A phenylalanine next to the C-terminus stood out in this site on a bacteriocin from Alphaproteobacteria, where an antibody Fv was modelled against the terminal loop and neighbouring helices. All structures and outcomes here were computed, so experiments might tell a different story.

Target: MDHTDLPEDLAQALEETGAQAGWDGYSDELRADALAWIDAARTTTARSKRVDDVARFAGKGLPPTPFQ

Starting Fv: VH: QVQLVQSGAEVKKPGSSVKVSCKASGGTFEDDTISWVRQAPGQGLEYLGWILPEVGITKYNEKFKGRVTITADKSTSTAYMELSSLRSEDTAVYYCARLDYDYDTERYKEYWGQGTMVTVSS VL: DVVMTQSPLSLPVTLGQPASISCRSSQSLLLGDGYNFLYWFQQRPGQSPRRLIYKASNRDSGVPDRFSGSGSGTDFTLKISRVEAEDVGVYYCMQKIELPYTFGQGTKLEIK

Predicted structure:
Amino acid sequence: MDHTDLPEDLAQALEETGAQAGWDGYSDELRADALAWIDAARTTTARSKRVDDVARFAGKGLPPTPFQ
Amino acid sequence: QVQLVQSGAEVKKPGSSVKVSCKASGGTFEDDTISWVRQAPGQGLEYLGWILPEVGITKYNEKFKGRVTITADKSTSTAYMELSSLRSEDTAVYYCARLDYDYDTERYKEYWGQGTMVTVSS
Amino acid sequence: DVVMTQSPLSLPVTLGQPASISCRSSQSLLLGDGYNFLYWFQQRPGQSPRRLIYKASNRDSGVPDRFSGSGSGTDFTLKISRVEAEDVGVYYCMQKIELPYTFGQGTKLEIK
Repeated sequence: MDHTDLPEDLAQALEETGAQAGWDGYSDELRADALAWIDAARTTTARSKRVDDVARFAGKGLPPTPFQ
Repeated sequence: QVQLVQSGAEVKKPGSSVKVSCKASGGTFEDDTISWVRQAPGQGLEYLGWILPEVGITKYNEKFKGRVTITADKSTSTAYMELSSLRSEDTAVYYCARLDYDYDTERYKEYWGQGTMVTVSS
Repeated sequence: DVVMTQSPLSLPVTLGQPASISCRSSQSLLLGDGYNFLYWFQQRPGQSPRRLIYKASNRDSGVPDRFSGSGSGTDFTLKISRVEAEDVGVYYCMQKIELPYTFGQGTKLEIK
């Protein structure tokens, strides 16, 4: 998986939190669902929270909140 | 305070369809999922599927593939479960459930509707 | 599908005594850094189910501390340290590791 294919804010959050390995360990379906969830955010604040959630739980080896 | 209120009991003939509603009130968590579970009389629990209303992502129990449709209307905070081609073995209480996650305490609480009895008989 | 097997299926208990319910899964429920996607539910007579325990050992908000969950992988236990009259009902375990999410058969707890 190429980091340049991710939205820049998610790629940065994964790098800054050290969660890239967790993200890479998701199934293709889970990654697609997580990206759709991030893209559905209606405000910049909501998007930032969803990006942070993905990075946080990927770092724990868990799916993002809605998919747990 | 979160409450889930389901539509009333239904009596249906085989071959017809039923659509059960689940209206959520209270709660502020936009990331909620809504699940549907049924229970035949005197039997255990059976999972039907879930929806993430904001995105429209749905997942289904393959047993019900093609017969169950789960939808939601975010503007009215209402989820729906429609079961088609009804059979007598679909007689059950149908429940909706909503998961709430508190980021501050990192604790979950799950809320359940009161259930909707669907009776399928000739 | 992941098969969830409970024992016992019927559990008569004297008030004030402990109760223990076993749940076994046909495959591991571990994910990530040791998180078990195993859940316990209580259904009192005539009521909707109520979740008691999430991720094997965490109590839902408002669940009394006499309820505890333990176990990992494929073998899990729900314990009630001192059974009260209000604990009568059917208890179910459920897995959320793989769709379709599946329940055990249920354990009916009764006061003898």

Numbering is sequential along each chain, with no antibody scheme applied. The phenylalanine, target F67, lay against heavy-chain W50, L52 and I57 in CDR-H2. CDR-H3 reached target D53, R56, T65 and Q68, while the light chain met target K60, L62 and Q68. Each variant was compared with the parent sequence, meaning the best design up to that point.

## Heavy-chain E54Y/K59E with light-chain G32K

Combining heavy-chain E54Y/K59E with light-chain G32K made binding far less likely, by the model. In CDR-H2, E54 had formed a salt bridge with target R50, and K59 with target E29 and D33. The variant could not be placed reliably. Glutamate facing those acids would plausibly be repelled, though no swap was isolated.

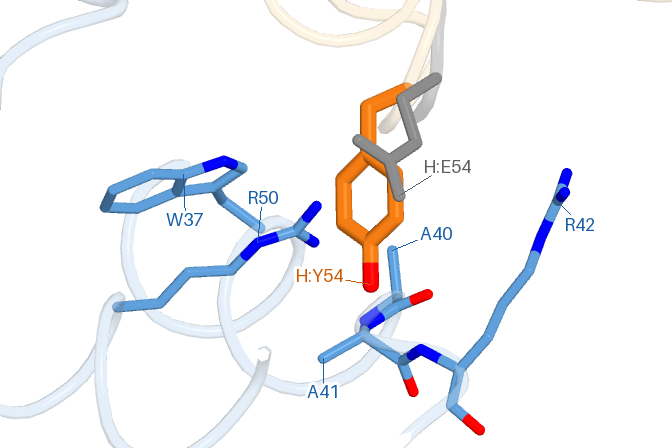
Heavy-chain E54Y laid onto the earlier pose, with the old side chain gray, the new one orange and target residues, including R42 and R50, blue. Only one of the repeated predictions is pictured each time, with dashes for its possible hydrogen bonds; the discussion ignores those that don't recur across predictions.

## Heavy-chain Y108W

With heavy-chain Y108W, the model rated the Fv far more likely to bind, and this became the parent sequence. The CDR-H3 tyrosine had hydrogen-bonded to target Q68, whereas tryptophan rested against both T65 and Q68. Heavy-chain E54 and Y103 also gained packing with target R50 and K49, respectively. Covering the loop with a broader ring was apparently worth more than the hydrogen bond.

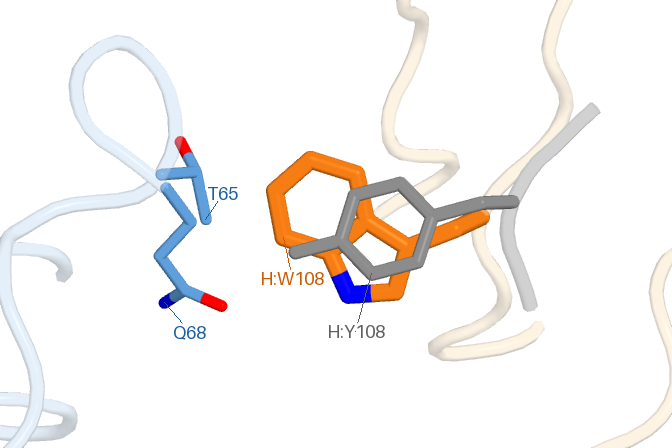
Heavy-chain Y108W beside target T65 and Q68.

## Heavy-chain T33F

Heavy-chain T33F was predicted to be far less likely to bind. This CDR-H1 position extended its reach from target P66 to F67 as well, but heavy-chain Y103 lost a hydrogen bond to target T65, and heavy-chain W108 came away from Q68. The bulky ring may have displaced its neighbours.

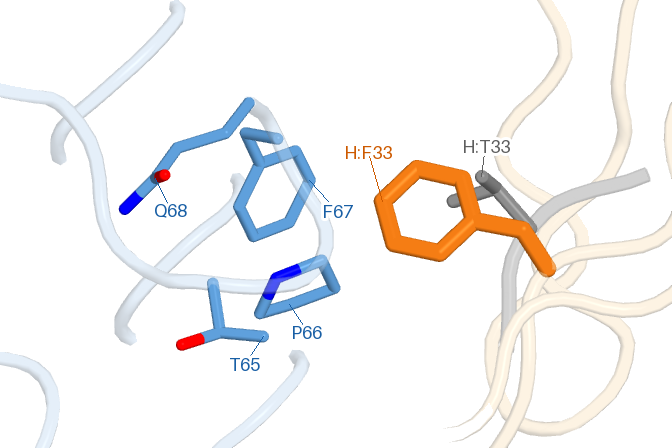
Heavy-chain T33F with target T65, P66, F67 and Q68.

## Light-chain G32F

The modelled chance of binding fell sharply with light-chain G32F. The CDR-L1 glycine had only grazed target K60 and G61. Phenylalanine contacted target G25 and G61, but light-chain D33 lost its packing and backbone hydrogen bond with target K60. That close backbone approach probably needed a small neighbour.

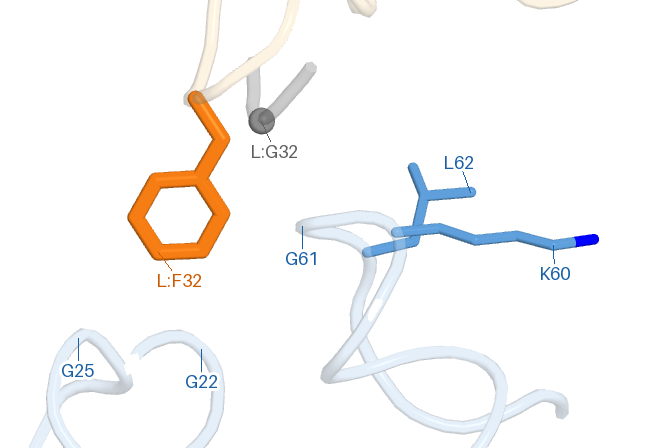
Light-chain G32F near target G25, K60 and G61.

## Heavy-chain E54A

Heavy-chain E54A was more likely to bind, by the model, and was carried forward. Glutamate had leaned on target A40 and R50, forming a salt bridge with the latter, while alanine hardly reached them. Elsewhere, heavy-chain T33 traded packing on target P66 for a hydrogen bond to its backbone, and light-chain L31 met target P63. Perhaps the salt bridge had not repaid the cost of stripping water from its charges.

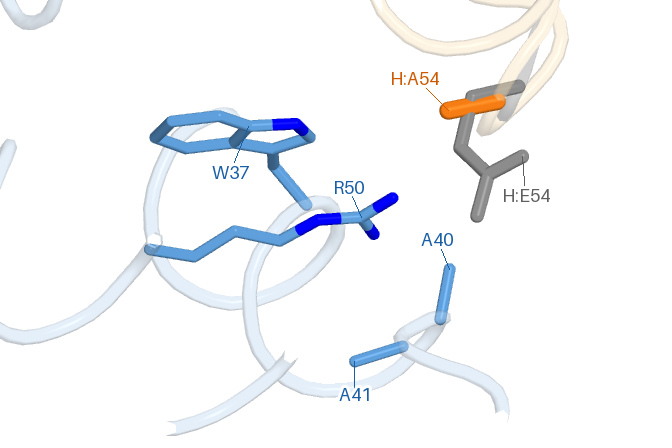
Heavy-chain E54A facing target W37, A40 and R50.

## Heavy-chain W108Q

Swapping in heavy-chain W108Q lowered the predicted likelihood of binding. Glutamine kept none of tryptophan's steady contact with target T65 and Q68, and heavy-chain Y101 and Y103 lost interactions with target F57 and D53, respectively. As with the tyrosine comparison, this suggested a preference for a large aromatic surface.

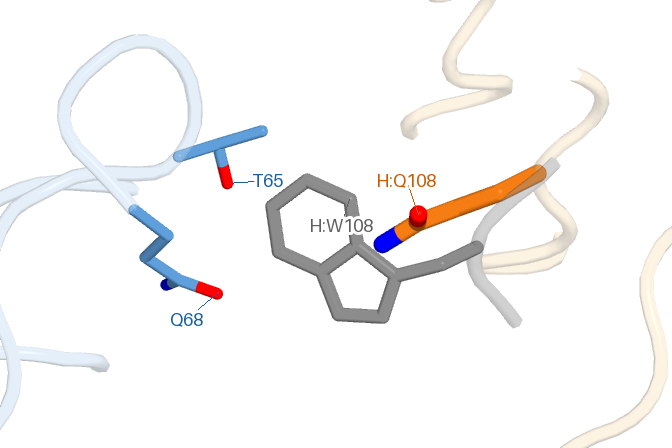
Heavy-chain W108Q next to target T65 and Q68.

## Heavy-chain Y101N

For heavy-chain Y101N, the model judged binding much less likely. The CDR-H3 tyrosine had lain against target F57 and T65 and hydrogen-bonded to R56, but asparagine merely brushed T65. Heavy-chain Y103 also lost its hydrogen bonds to target D53 and T65, so the ring may have braced the surrounding loop.

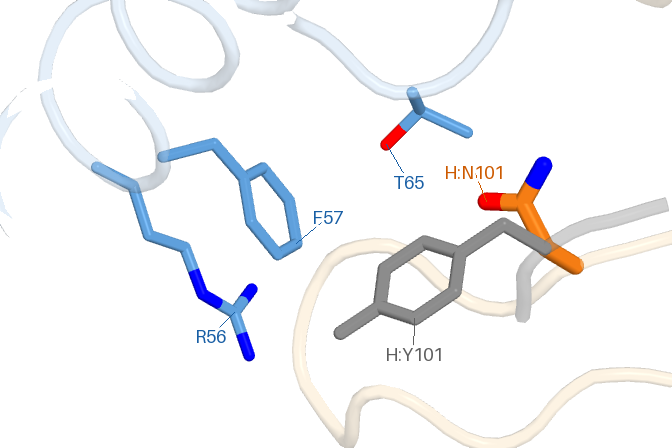
Heavy-chain Y101N among target R56, F57 and T65.

## Heavy-chain I34Y/V55A with light-chain Y35V

Together, heavy-chain I34Y/V55A and light-chain Y35V made binding more likely in the model, and all three entered the parent sequence. Heavy-chain position 55 shifted its contact from target A36 to W37. Light-chain V35 kept target L62 but gave up K60, and heavy-chain position 34 had no lasting target contact either way. Smaller side chains may have fitted more easily, but the gain could not be assigned to one swap.

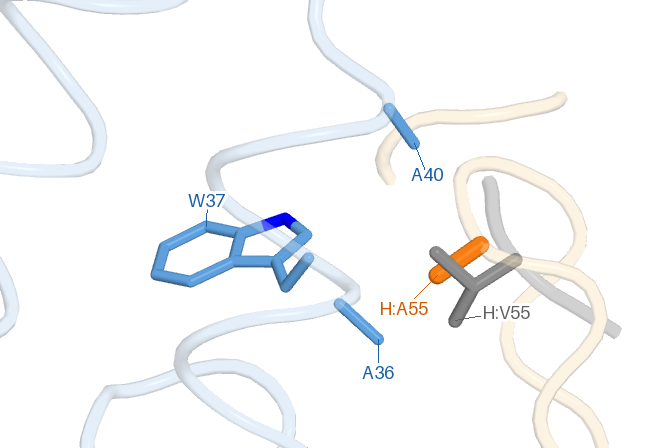
Heavy-chain V55A alongside target A36, W37 and A40.

## Light-chain Y39F

Light-chain Y39F left the Fv about as likely to bind, by the model, and was not kept. The CDR-L1 tyrosine had scarcely touched target Q68, and phenylalanine made no steady contact, so the hydroxyl seemed to contribute little.

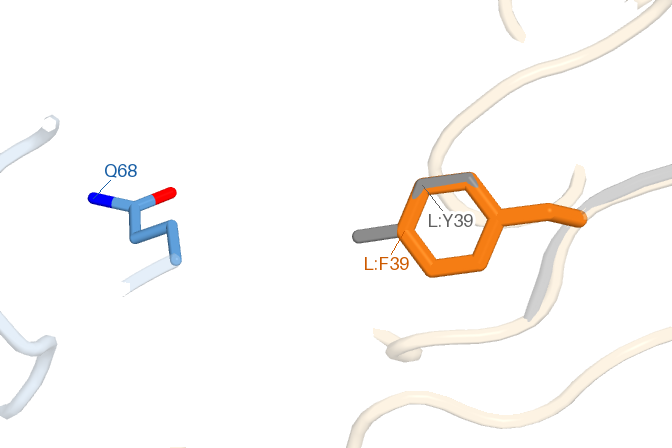
Light-chain Y39F near target Q68.

## Heavy-chain Y101M with light-chain G32S/D33T

A variant carrying heavy-chain Y101M and light-chain G32S/D33T came out far less likely to bind in the prediction. Methionine retained target T65 but lost F57, and heavy-chain Y103 again lost its hydrogen bonds. Light-chain S32 made no stable contact, while T33 hydrogen-bonded to the backbone of target K60 and G61 in place of the old backbone pairing. Losing the aromatic ring was a reasonable suspect, given heavy-chain Y101N, though the light-chain swaps could also have hurt.

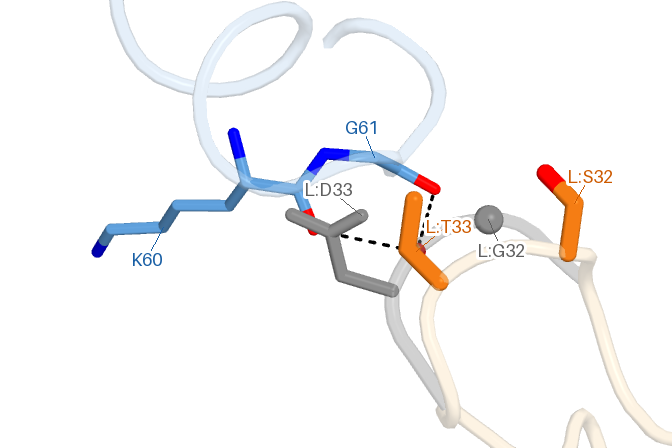
Light-chain G32S/D33T by target K60 and G61, with the old binder laid onto the new pose.

## Heavy-chain A54Y

Heavy-chain A54Y brought a large drop in the computed likelihood of binding. Alanine had made only glancing contact, and tyrosine reached target R42. However, heavy-chain T33, L52 and Y101 lost packing with target P66, F67 and F57, respectively. Since alanine had also beaten glutamate, a small residue here probably let the rest of the interface settle.

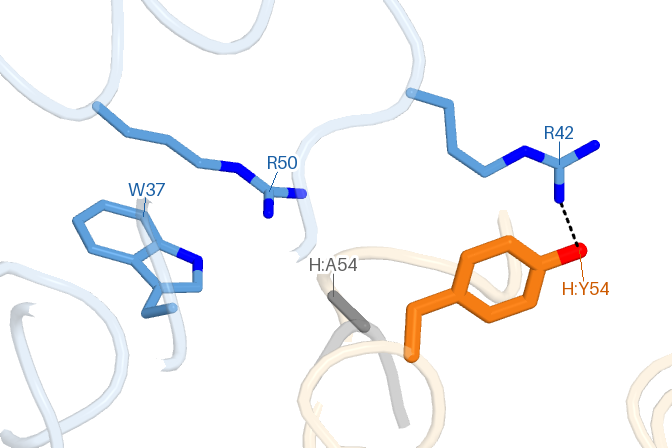
Heavy-chain A54Y with target W37, R42 and R50.

## Heavy-chain W50L

After heavy-chain W50L, the model found binding about equally likely, and the parent sequence stayed. Tryptophan had rested on target F67, whereas leucine had no consistent target contact. The contacts did not explain why this loss cost so little.

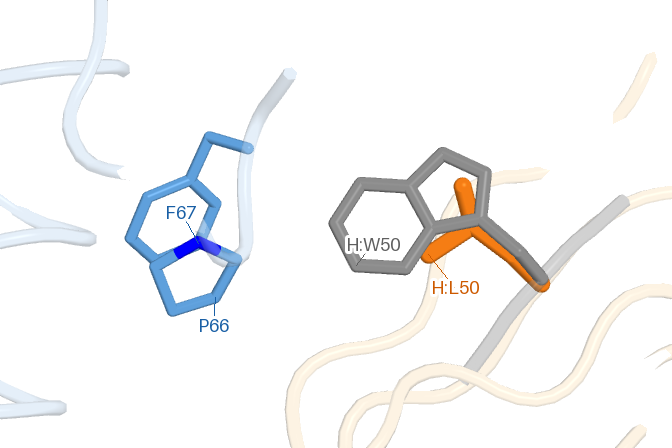
Heavy-chain W50L beside target P66 and F67.

## Heavy-chain Y103R

Heavy-chain Y103R made little difference to the predicted chance of binding and was not adopted. The CDR-H3 tyrosine had packed against target K49 and D53 and hydrogen-bonded to D53 and T65. Arginine lay along target K49 and bonded to its backbone, which may have compensated.

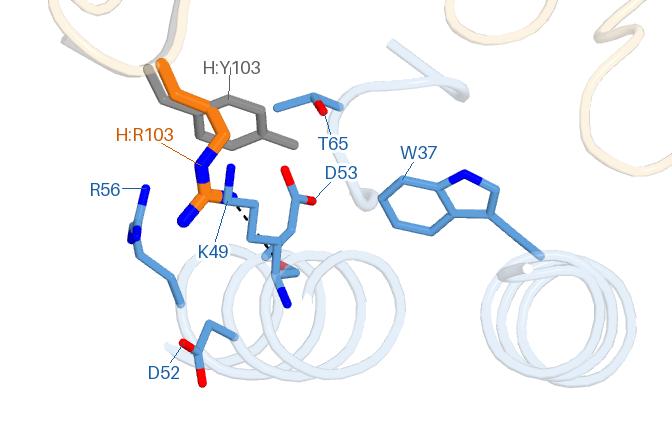
Heavy-chain Y103R near target K49, D53 and T65.

## Heavy-chain E30Y/L52E/A55V

The heavy-chain E30Y/L52E/A55V variant was far less likely to bind, by the model. E30 had formed a salt bridge with target R42, L52 had nestled among target W37, P66 and F67, and A55 had touched W37. No dependable pose emerged for the variant. Putting a charge into the leucine's hydrophobic patch was a plausible cause, but the swaps were not separated.

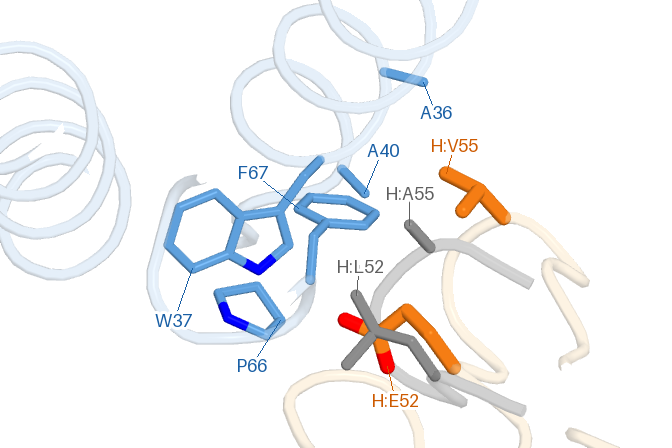
Heavy-chain L52E/A55V with target W37, P66 and F67.

## Heavy-chain Y101N/W108L with light-chain F37H

Heavy-chain Y101N/W108L plus light-chain F37H left predicted binding much less likely. The pose moved, and heavy-chain N101 kept target T65 but not F57. Heavy-chain L108 lost target T65 and Q68, while light-chain H37 lost L62 and Q68. This agreed with the earlier single swaps at heavy-chain 101 and 108, although the histidine's share remained unknown.

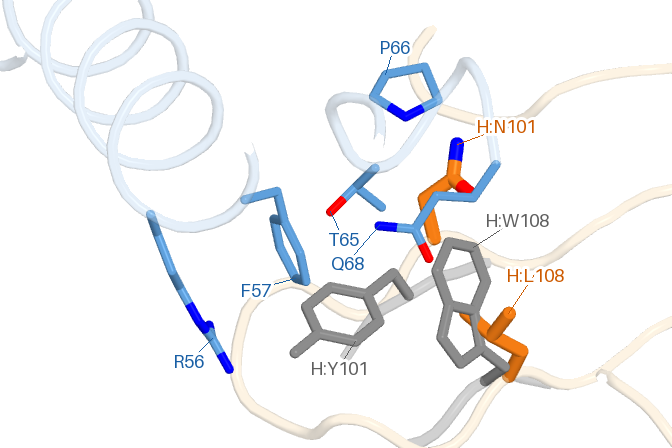
Heavy-chain Y101N/W108L facing target F57, T65 and Q68.

## What the predictions favored

The best design carried heavy-chain I34Y/E54A/V55A/Y108W and light-chain Y35V. By the model, it was far more likely to bind than the start, and its interface was predicted with confidence.

Final Fv: VH: QVQLVQSGAEVKKPGSSVKVSCKASGGTFEDDTYSWVRQAPGQGLEYLGWILPAAGITKYNEKFKGRVTITADKSTSTAYMELSSLRSEDTAVYYCARLDYDYDTERWKEYWGQGTMVTVSS VL: DVVMTQSPLSLPVTLGQPASISCRSSQSLLLGDGVNFLYWFQQRPGQSPRRLIYKASNRDSGVPDRFSGSGSGTDFTLKISRVEAEDVGVYYCMQKIELPYTFGQGTKLEIK

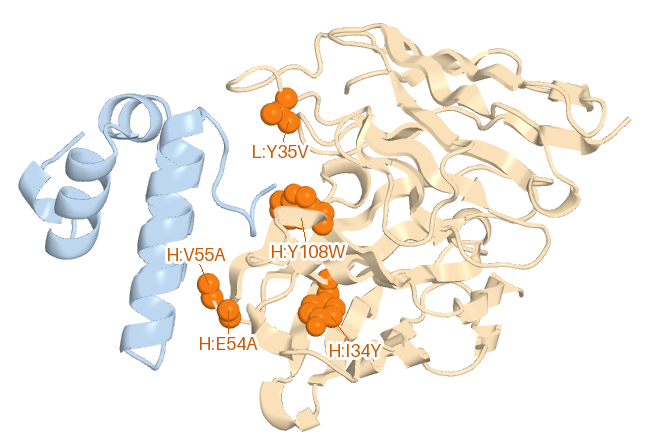
The whole final complex, with the target pale blue, the binder pale orange and side chains that differ from the start as orange spheres.

The predictions most clearly favored aromatic rings in CDR-H3: tyrosine at heavy-chain 101 against target F57 and T65, and tryptophan at 108 against T65 and Q68. They also favored small residues at heavy-chain 33 and 54 and light-chain 32. Heavy-chain 50 and 103 and light-chain 39 each tolerated the one replacement tried.

Weaker evidence, from combined swaps, supported hydrophobic heavy-chain L52 against target W37, P66 and F67, positive heavy-chain K59 beside target E29 and D33, and aromatic light-chain F37 over target L62 and Q68. Acids at heavy-chain 52 or 59 therefore looked risky. The clearest things to avoid were trading the rings at heavy-chain 101 and 108 for smaller polar side chains, and adding rings at the three small positions, where each new contact came with losses elsewhere.